# Mutations in an antibody Fv modelled against a heavy-metal-associated domain

The binder, an antibody Fv, covered a surface of loops and neighbouring helical residues on a heavy-metal-associated domain-containing protein from Bacteroidota. All structures and binding outcomes were computed, and none was measured in an assay.

Target: MIKVFKTNIDSPDHADLVKNSLLMKFPGFRIDFDLEDSDRILRVEGGYFRAEEISGCLKEHGFTCVDLPIDLSFDI

Starting Fv: VH: EVQLQQFGAELVKPGASVKISCKASGYDFTGYTMDWVKQSHGKSLEWIGDIGTNSGEAVYNQKFKGKATLTVDKSSSTAYMELRSLTSEDTAIYYCARGYGGIGQHWGQGTSVTVSS VL: DIVMTQSPSSLSVSAGEKVTMSCKSSQSLLDIDTGYNYLAWYQQKPGQPPKLLISGATRRASGVPDRFTGSGSGTDFTLTISSVQAEDLAVYYCQNYLDFPATFGAGTKLELK

Structure prediction before any mutation:
């Protein structure tokens, strides 16, 4: 499962903090940031999870997190 | 300390509905999902579904679509499950659970539902 | 759905003995890129809700004694209790949480002689 999020994280130190926190909860996940993107992208990949589990973790660190639907499939 | 409070035993007639509750405390209710699990006597556990406690959006195991309805009340930090059109096959203990990625780290004590035949 | 098969259905042992129980999944629970297995073990004592023992096939939950050891990978998993104690009387369930819906095995009942 892959989900992508818009965040307000714009420093590598805060990205590392959040990544470590997410990996404590989801140790098998792949967590990637694109802080150069204007949306400060967070990409999460792993087994089953809900977007609220990710945004809840970011909220605990004082960051915003909005699910961005990955709709690049053949639905258009 | 995370606590999930479930109350009571419900004795209900076939064809009726029942709504059971799970009151959460000790954490930010809206920052997590809530899972629901059925355990029939002498049988294994069945995952019913989960609900996003901020969005109110539920995901259901196909086996329980049309049987179970999950809701939340953010103001009281309470999750609900309604079971409709009850039959003897619905007689079970029903748990709420919270965790990450579909595992249950914290469990309620369960609500026993008995459908009289 | 991923089918979880546990064996044996019950075990009867004396206190202090070592026990092992098996859990097999119909599909691999291994993420090859990370080496993570999406397999959990639960303990359920009579009249109580399930309690998480092990996640990731091998990671003991907080407060779980080190006599509980999870092992295995892919489709074959084992729970081992190195020296069974009286309080270990329970049913033990394995669970897949790789994909939706999460699914459980039928359980292994541990009894003391």

Residues are numbered sequentially along each chain, not by an antibody numbering scheme. Binder residues are marked heavy or light, and all others belong to the target.

At the start, the light chain lay against Pro27 to Phe29, Gly47 and Tyr48. The heavy chain reached Lys25, Phe26 and Tyr48, as well as the charged residues Arg50, Glu52, Glu53, Lys59 and Glu60. Each design was built from and compared with the reference, meaning the best sequence up to that point.

## 1. Heavy Ala58Thr and light Tyr38Phe/Ala102Leu

Once heavy Ala58Thr and light Tyr38Phe/Ala102Leu were introduced, the predicted interaction strengthened. In CDR-L3, light Leu102 reached Tyr48, which alanine had not, and heavy framework Trp47 also settled against that ring. Light Phe38 gave up a hydrogen bond to the Gly47 backbone but added Gly46 to its contacts with Phe29 and Gly47. Heavy Thr58 only grazed Arg50, while heavy Thr53 and Asn54 gained backbone hydrogen bonds to Glu52.

Fuller burial of Tyr48 plausibly helped, although the mutations were not separated. This design became the reference.

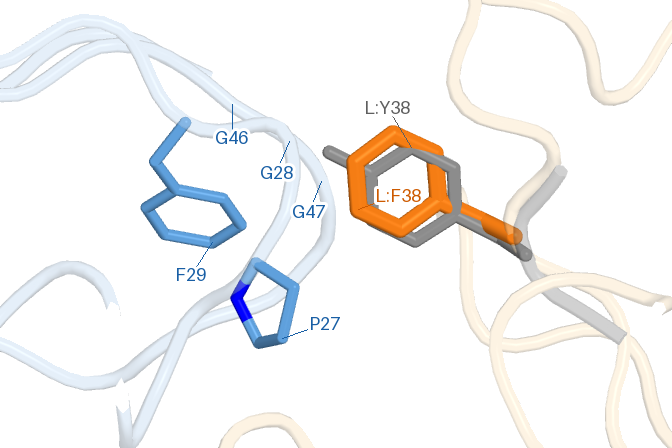
Light Tyr38Phe beside target Pro27 to Phe29, Gly46 and Gly47, with the old side chain in gray, the new one in orange and target residues in blue. Here and below, any dashes link polar atoms that lie close in one sampled model; some don't hold up in repeat predictions, and the text doesn't count them.

## 2. Heavy Asp50Asn and light Asp99Gly/Leu102Phe

Heavy Asp50Asn with light Asp99Gly/Leu102Phe sharply lowered affinity, according to the model, which could not place the binder reliably. In the reference, heavy Asp50 of CDR-H2 hydrogen-bonded to Tyr48 and formed a salt bridge with Arg50, which neutral asparagine cannot do. Light Leu102 had rested on Tyr48, and light Asp99 had only brushed it. The lost charge was a plausible cause, but so was crowding by phenylalanine.

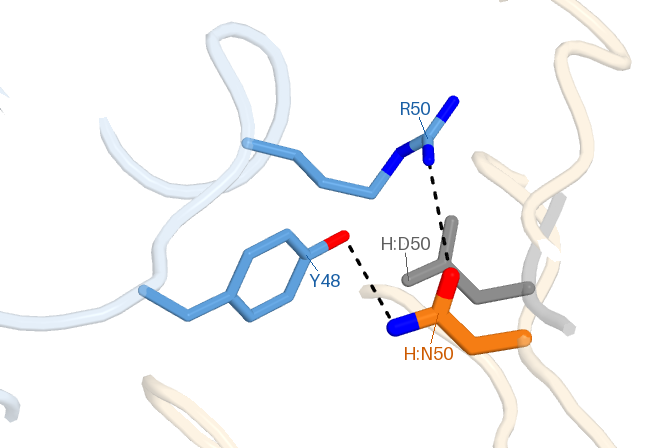
Heavy Asp50Asn with target Tyr48 and Arg50.

## 3. Heavy Asp50Asn and light Tyr36Phe/Phe38Tyr

When heavy Asp50Asn and light Tyr36Phe/Phe38Tyr were introduced into the reference, predicted binding was greatly weakened, again without a dependable structure. The CDR-L1 mutations removed a hydroxyl from the ring covering Pro27 and Gly28 and restored the starting tyrosine at light 38. Both changes were modest, so suspicion fell on heavy Asp50Asn, which this design shared with design 2.

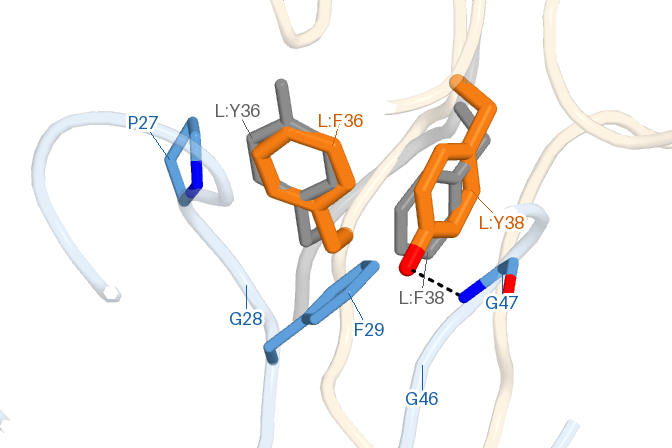
Light Phe38Tyr and Tyr36Phe near target Pro27 to Phe29, Gly46 and Gly47.

## 4. Light Leu98Tyr

For light Leu98Tyr, the predicted binding outlook was neutral. This CDR-L3 residue formed a backbone-to-backbone hydrogen bond with Tyr48 both before and after, as suits a bond that needs no particular side chain. Tyrosine added contact with Gly47 to no evident benefit, and leucine was kept.

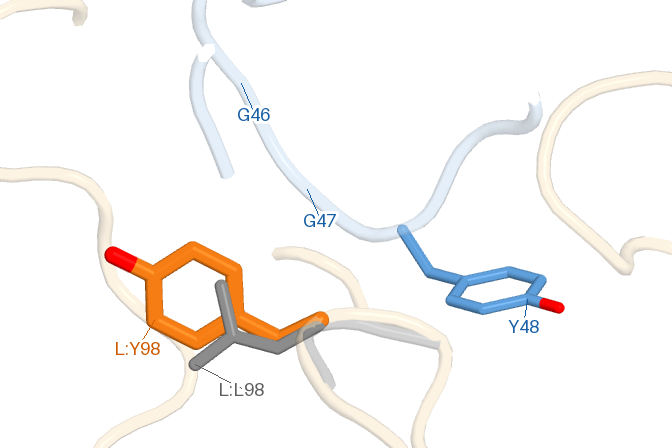
Light Leu98Tyr beside target Gly46, Gly47 and Tyr48.

## 5. Heavy Tyr100Gln

Against the reference, heavy Tyr100Gln won on predicted affinity. The CDR-H3 tyrosine had lain against Lys25 and Phe26. Glutamine kept both contacts and added a hydrogen bond to the Lys25 backbone, suggesting that a flexible amide suited this spot better than an aromatic ring. The gain belonged to this single mutation, which was carried forward.

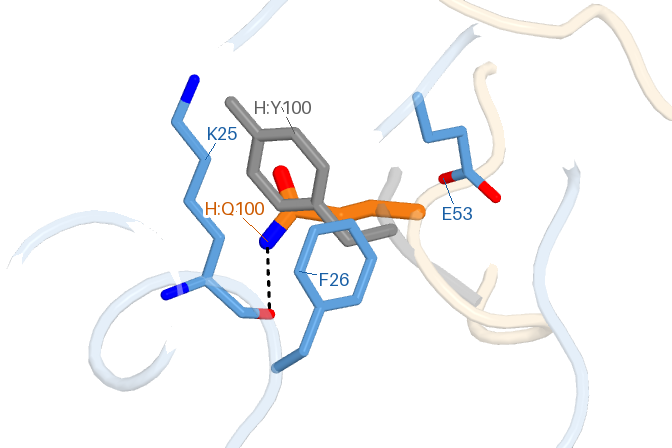
Heavy Tyr100Gln with target Lys25, Phe26 and Glu53.

## 6. Heavy Gly31Lys/Asn54Glu and light Phe100Ala

With heavy Gly31Lys/Asn54Glu and light Phe100Ala in place, the binder was predicted to outperform the reference. Heavy Gly31 in CDR-H1 had made no stable contact, whereas lysine reached helical Glu60 and formed a salt bridge. Heavy Glu54 preserved the backbone hydrogen bond to Glu52, and light Ala100 still touched Tyr48 despite losing the ring.

The new charge pair was the most visible explanation, though it was not tested alone. All three mutations entered the reference.

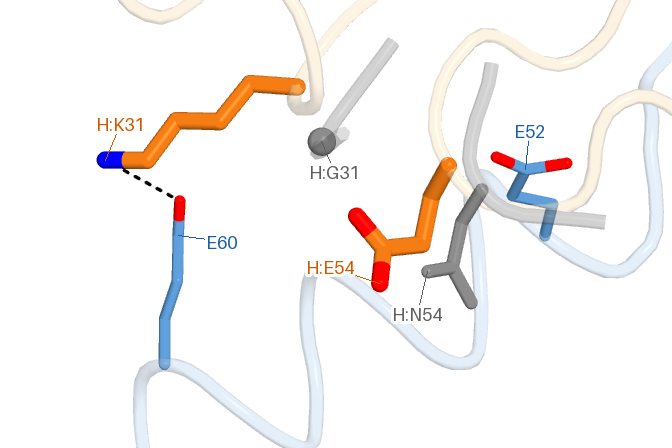
Heavy Asn54Glu and Gly31Lys with target Glu52 and Glu60.

## 7. Heavy Thr58Gln/Gly99Arg and light Ala100Ile

Once heavy Thr58Gln/Gly99Arg and light Ala100Ile were introduced, the modelled interaction weakened. Heavy Arg99 replaced a marginal contact with a salt bridge to Glu53 and leaned on Tyr48. Heavy Gln58 remained peripheral to Arg50, and light Ile100 still met Tyr48.

However, heavy Trp47 left Tyr48, heavy Val59 left Arg50, and heavy Gln100 lost its bond to the Lys25 backbone. The larger side chains may have displaced their neighbours at a cost that the salt bridge did not repay.

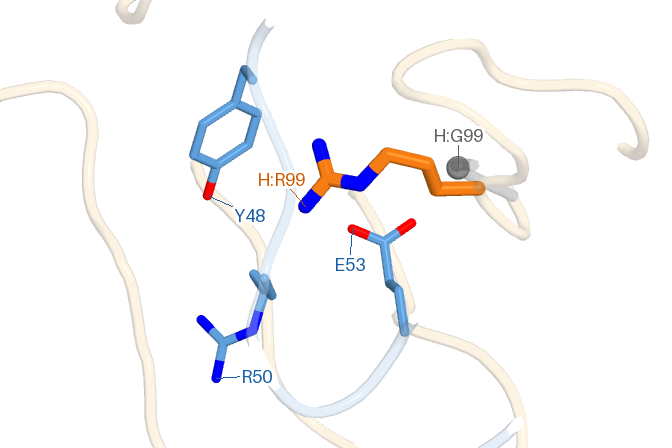
Heavy Gly99Arg among target Tyr48, Arg50 and Glu53.

## 8. Light Tyr97Val/Asp99Trp/Ala100Ile

Light Tyr97Val/Asp99Trp/Ala100Ile probably lowered affinity, according to the model. Light Val97 kept the backbone hydrogen bond to Tyr48, but light Trp99 lost even the faint contact that aspartate had made. Light Arg59 gained contact with Pro27. As in design 7, light Ile100 touched Tyr48 while heavy Trp47 no longer did, hinting that a branched side chain disturbed the packing there.

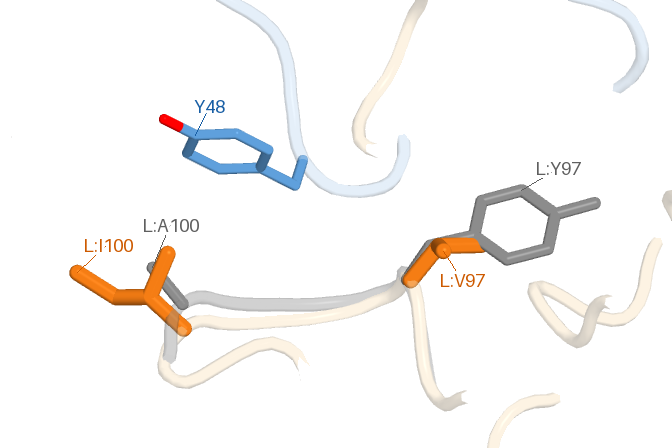
Light Tyr97Val and Ala100Ile around target Tyr48.

## 9. Heavy Ser55Thr and light Arg59Leu/Leu98Gly

When heavy Ser55Thr and light Arg59Leu/Leu98Gly were introduced, predicted binding was essentially unchanged. Heavy Thr55 retained the hydroxyl and the hydrogen bonding to Glu52, and added some packing. Light Leu59 dropped a slight contact with Pro27, and light Gly98 lost the backbone bond to Tyr48. Either these changes mattered little or they offset one another. The reference was retained.

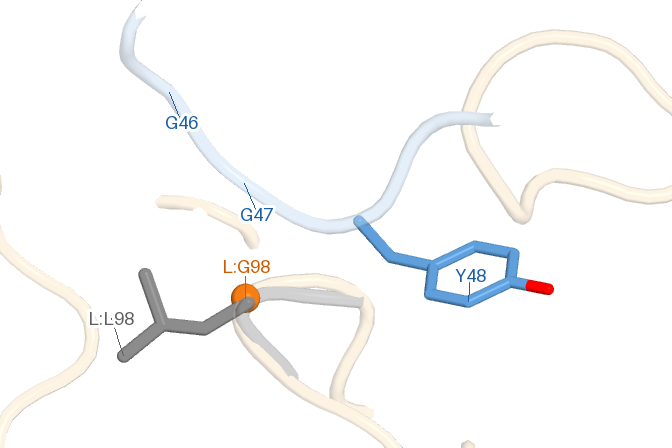
Light Leu98Gly beside target Gly46, Gly47 and Tyr48.

## 10. Light Asp33Glu

The computed outlook for light Asp33Glu was little change in binding. In CDR-L1, aspartate had formed a salt bridge with Arg30 on a target strand. The longer glutamate stayed against Arg30 without the bridge, suggesting that this charge pair contributed little. Aspartate was kept.

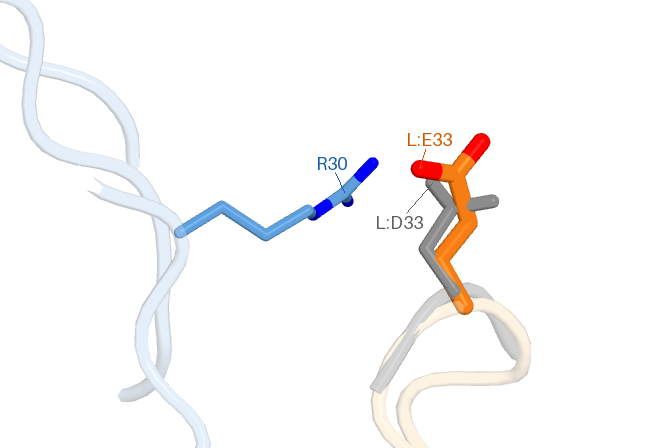
Light Asp33Glu with target Arg30.

## 11. Light Tyr36Asn/Tyr97Glu/Ala100Leu

Against the reference, light Tyr36Asn/Tyr97Glu/Ala100Leu lost on predicted affinity. Light Asn36 hydrogen-bonded to the Gly28 backbone but no longer covered Pro27, a good partner for an aromatic ring. Light Glu97 and Leu100 kept their predecessors' contacts with Tyr48.

Elsewhere, light Asp33 left Arg30 and, together with light Asp31, approached the similarly charged Glu45. Heavy Trp47 lost Tyr48, and heavy Glu54 lost its bond to Glu52. Removing the two tyrosines may have let the light-chain loops slip.

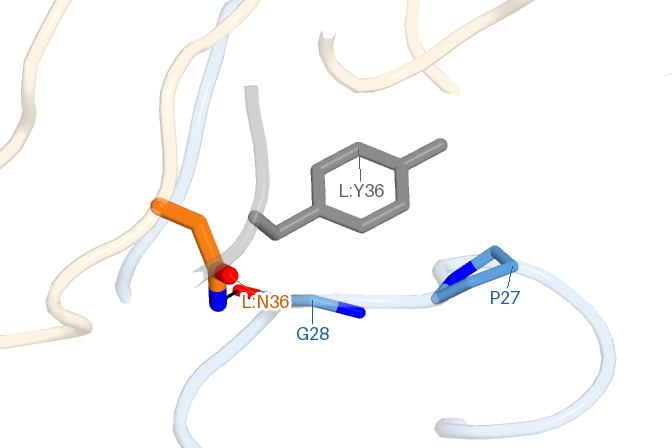
Light Tyr36Asn beside target Pro27 and Gly28.

## 12. Heavy Thr33Leu/Gly52Arg/Thr53Ser

With heavy Thr33Leu/Gly52Arg/Thr53Ser in place, the binder fell far short of the reference in predicted binding. Heavy Leu33 touched Arg50 and Glu53, as threonine had, while heavy Ser53 lost a slight contact with Glu52. Heavy Arg52 pressed on Glu52 without forming a salt bridge, and heavy Glu54 and Ser55 each lost a hydrogen bond to that residue. Glycine had probably allowed CDR-H2 a close approach that the added bulk prevented.

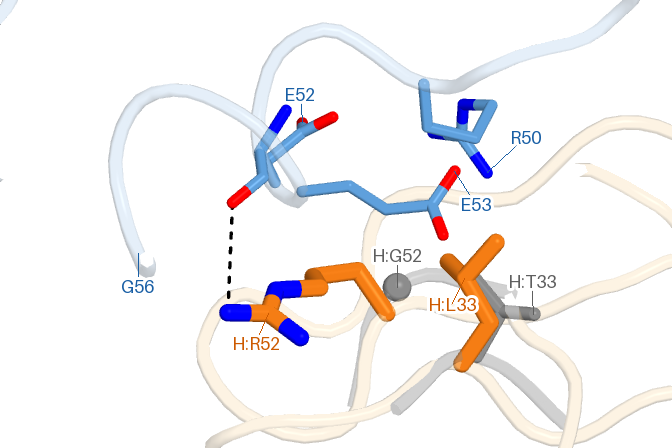
Heavy Thr33Leu and Gly52Arg near target Arg50, Glu52, Glu53 and Gly56.

## 13. Heavy Gly101Asn and light Tyr36Val/Tyr97Leu

Once heavy Gly101Asn and light Tyr36Val/Tyr97Leu were introduced, the predicted interaction weakened severely. Heavy Asn101 kept the backbone bond to Glu53 and contacted Phe26, which heavy Gln100 then no longer reached. Light Val36 touched Gly28 but not Pro27, and light Leu97 kept the backbone bond to Tyr48.

Heavy Trp47 and Val59 lost their contacts, and light Asp31 and Asp33 again neared Glu45. This repeat of the shift in design 11 suggested that one or both tyrosines held the light chain in position.

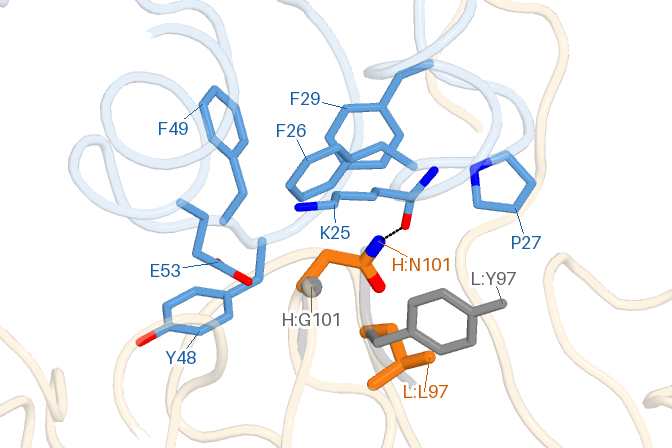
Heavy Gly101Asn and light Tyr97Leu with target residues including Phe26, Tyr48 and Glu53.

## 14. Heavy Lys31Leu/Thr33Asp and light Leu102Ala

By the model's estimate, heavy Lys31Leu/Thr33Asp with light Leu102Ala lowered affinity substantially. Heavy Leu31 touched Glu60 but could not pair with its charge. Heavy Asp33 gained a salt bridge to Arg50, yet sat close to Glu52 and Glu53, which probably repelled it. Light Ala102 fell short of Tyr48, and the contacts of heavy Trp47 and Val59 also disappeared. Any of the three mutations could have contributed.

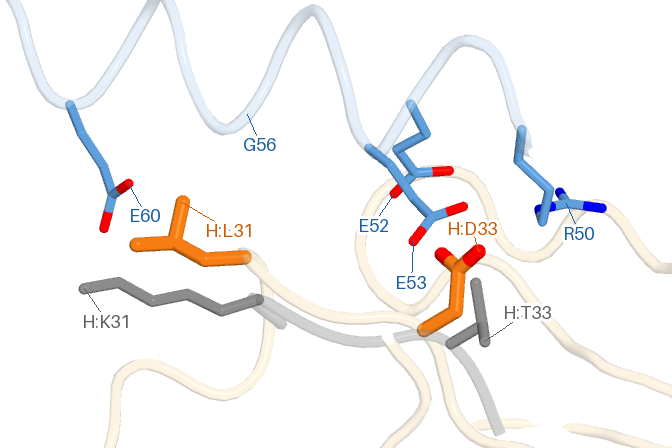
Heavy Thr33Asp and Lys31Leu with target Arg50, Glu52, Glu53, Gly56 and Glu60.

## 15. Heavy Glu54Asp

When heavy Glu54Asp was introduced, modelled binding stayed about the same. The hydrogen bond to Glu52 came from the binder's backbone and persisted with asparagine, glutamate and aspartate alike, so the side chain appeared secondary. Light Arg59 gained contact with Pro27 without apparent benefit, and glutamate was kept.

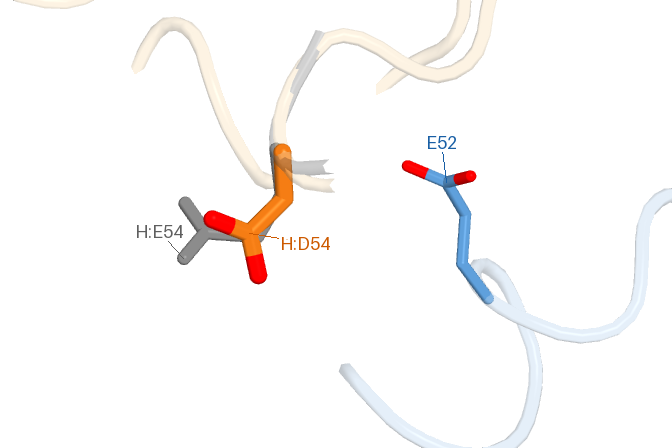
Heavy Glu54Asp beside target Glu52.

## 16. Heavy Asp50Arg/Gly52Ala/Thr58Ile

For heavy Asp50Arg/Gly52Ala/Thr58Ile, the predicted outlook was strongly negative, and no trustworthy complex emerged. Arginine replaced the acid that had engaged Tyr48 and Arg50, presumably setting two positive charges against each other. Heavy Gly52 and Thr58 had made only slight contacts, although alanine may have crowded the former site. Every design lacking heavy Asp50 had now lost its well-defined binding mode, always with other mutations present.

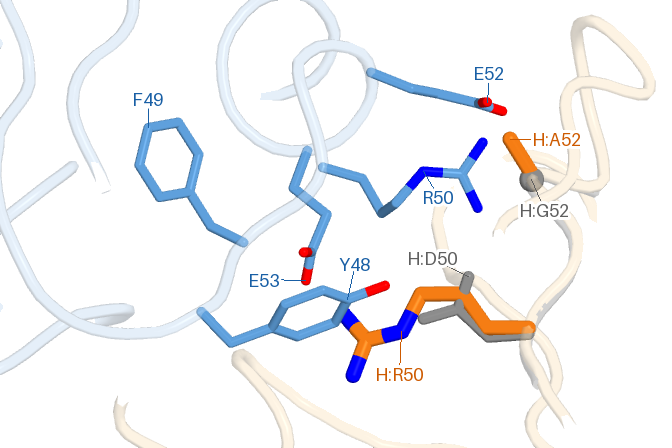
Heavy Asp50Arg and Gly52Ala, laid onto the reference pose, with target Tyr48 to Arg50, Glu52 and Glu53.

## Best design and target preferences

Design 6 was the best overall, with a confidently modelled interface and far better predicted binding than the starting Fv. It carried heavy Gly31Lys/Asn54Glu/Ala58Thr/Tyr100Gln and light Tyr38Phe/Phe100Ala/Ala102Leu.

Final Fv: VH: EVQLQQFGAELVKPGASVKISCKASGYDFTKYTMDWVKQSHGKSLEWIGDIGTESGETVYNQKFKGKATLTVDKSSSTAYMELRSLTSEDTAIYYCARGQGGIGQHWGQGTSVTVSS VL: DIVMTQSPSSLSVSAGEKVTMSCKSSQSLLDIDTGYNFLAWYQQKPGQPPKLLISGATRRASGVPDRFTGSGSGTDFTLTISSVQAEDLAVYYCQNYLDAPLTFGAGTKLELK

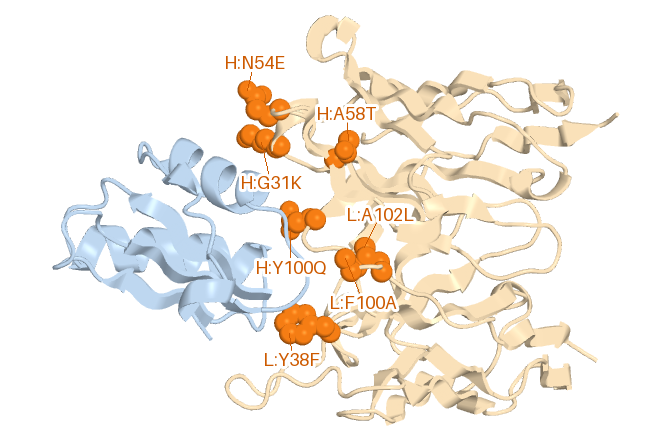
The whole final complex, with the target in pale blue, the binder in pale orange and side chains that differ from the start as orange spheres.

The predictions favored an interface centred on Tyr48 and Arg50. An acid at heavy 50 engaged both, while heavy Trp47, light Leu102 and a small light Ala100 enclosed the ring and heavy Val59 lay against Arg50. Around this core, they favored an amide at heavy 100 for the Lys25 backbone, a positive charge at heavy 31 for Glu60, and a hydroxyl at heavy 55 for Glu52. Aromatic rings suited light 36, 38 and 97. Of these preferences, only heavy Gln100 was established by a single mutation, and light 33, light 98 and heavy 54 tolerated the substitutions tried.

The predictions argued against removing the charge at heavy 50, enlarging the glycines at heavy 52, 99 and 101, placing leucine or aspartate at heavy 33, and using branched side chains at light 100. New salt bridges were not enough in designs that also gave up the packing around Tyr48 and Arg50.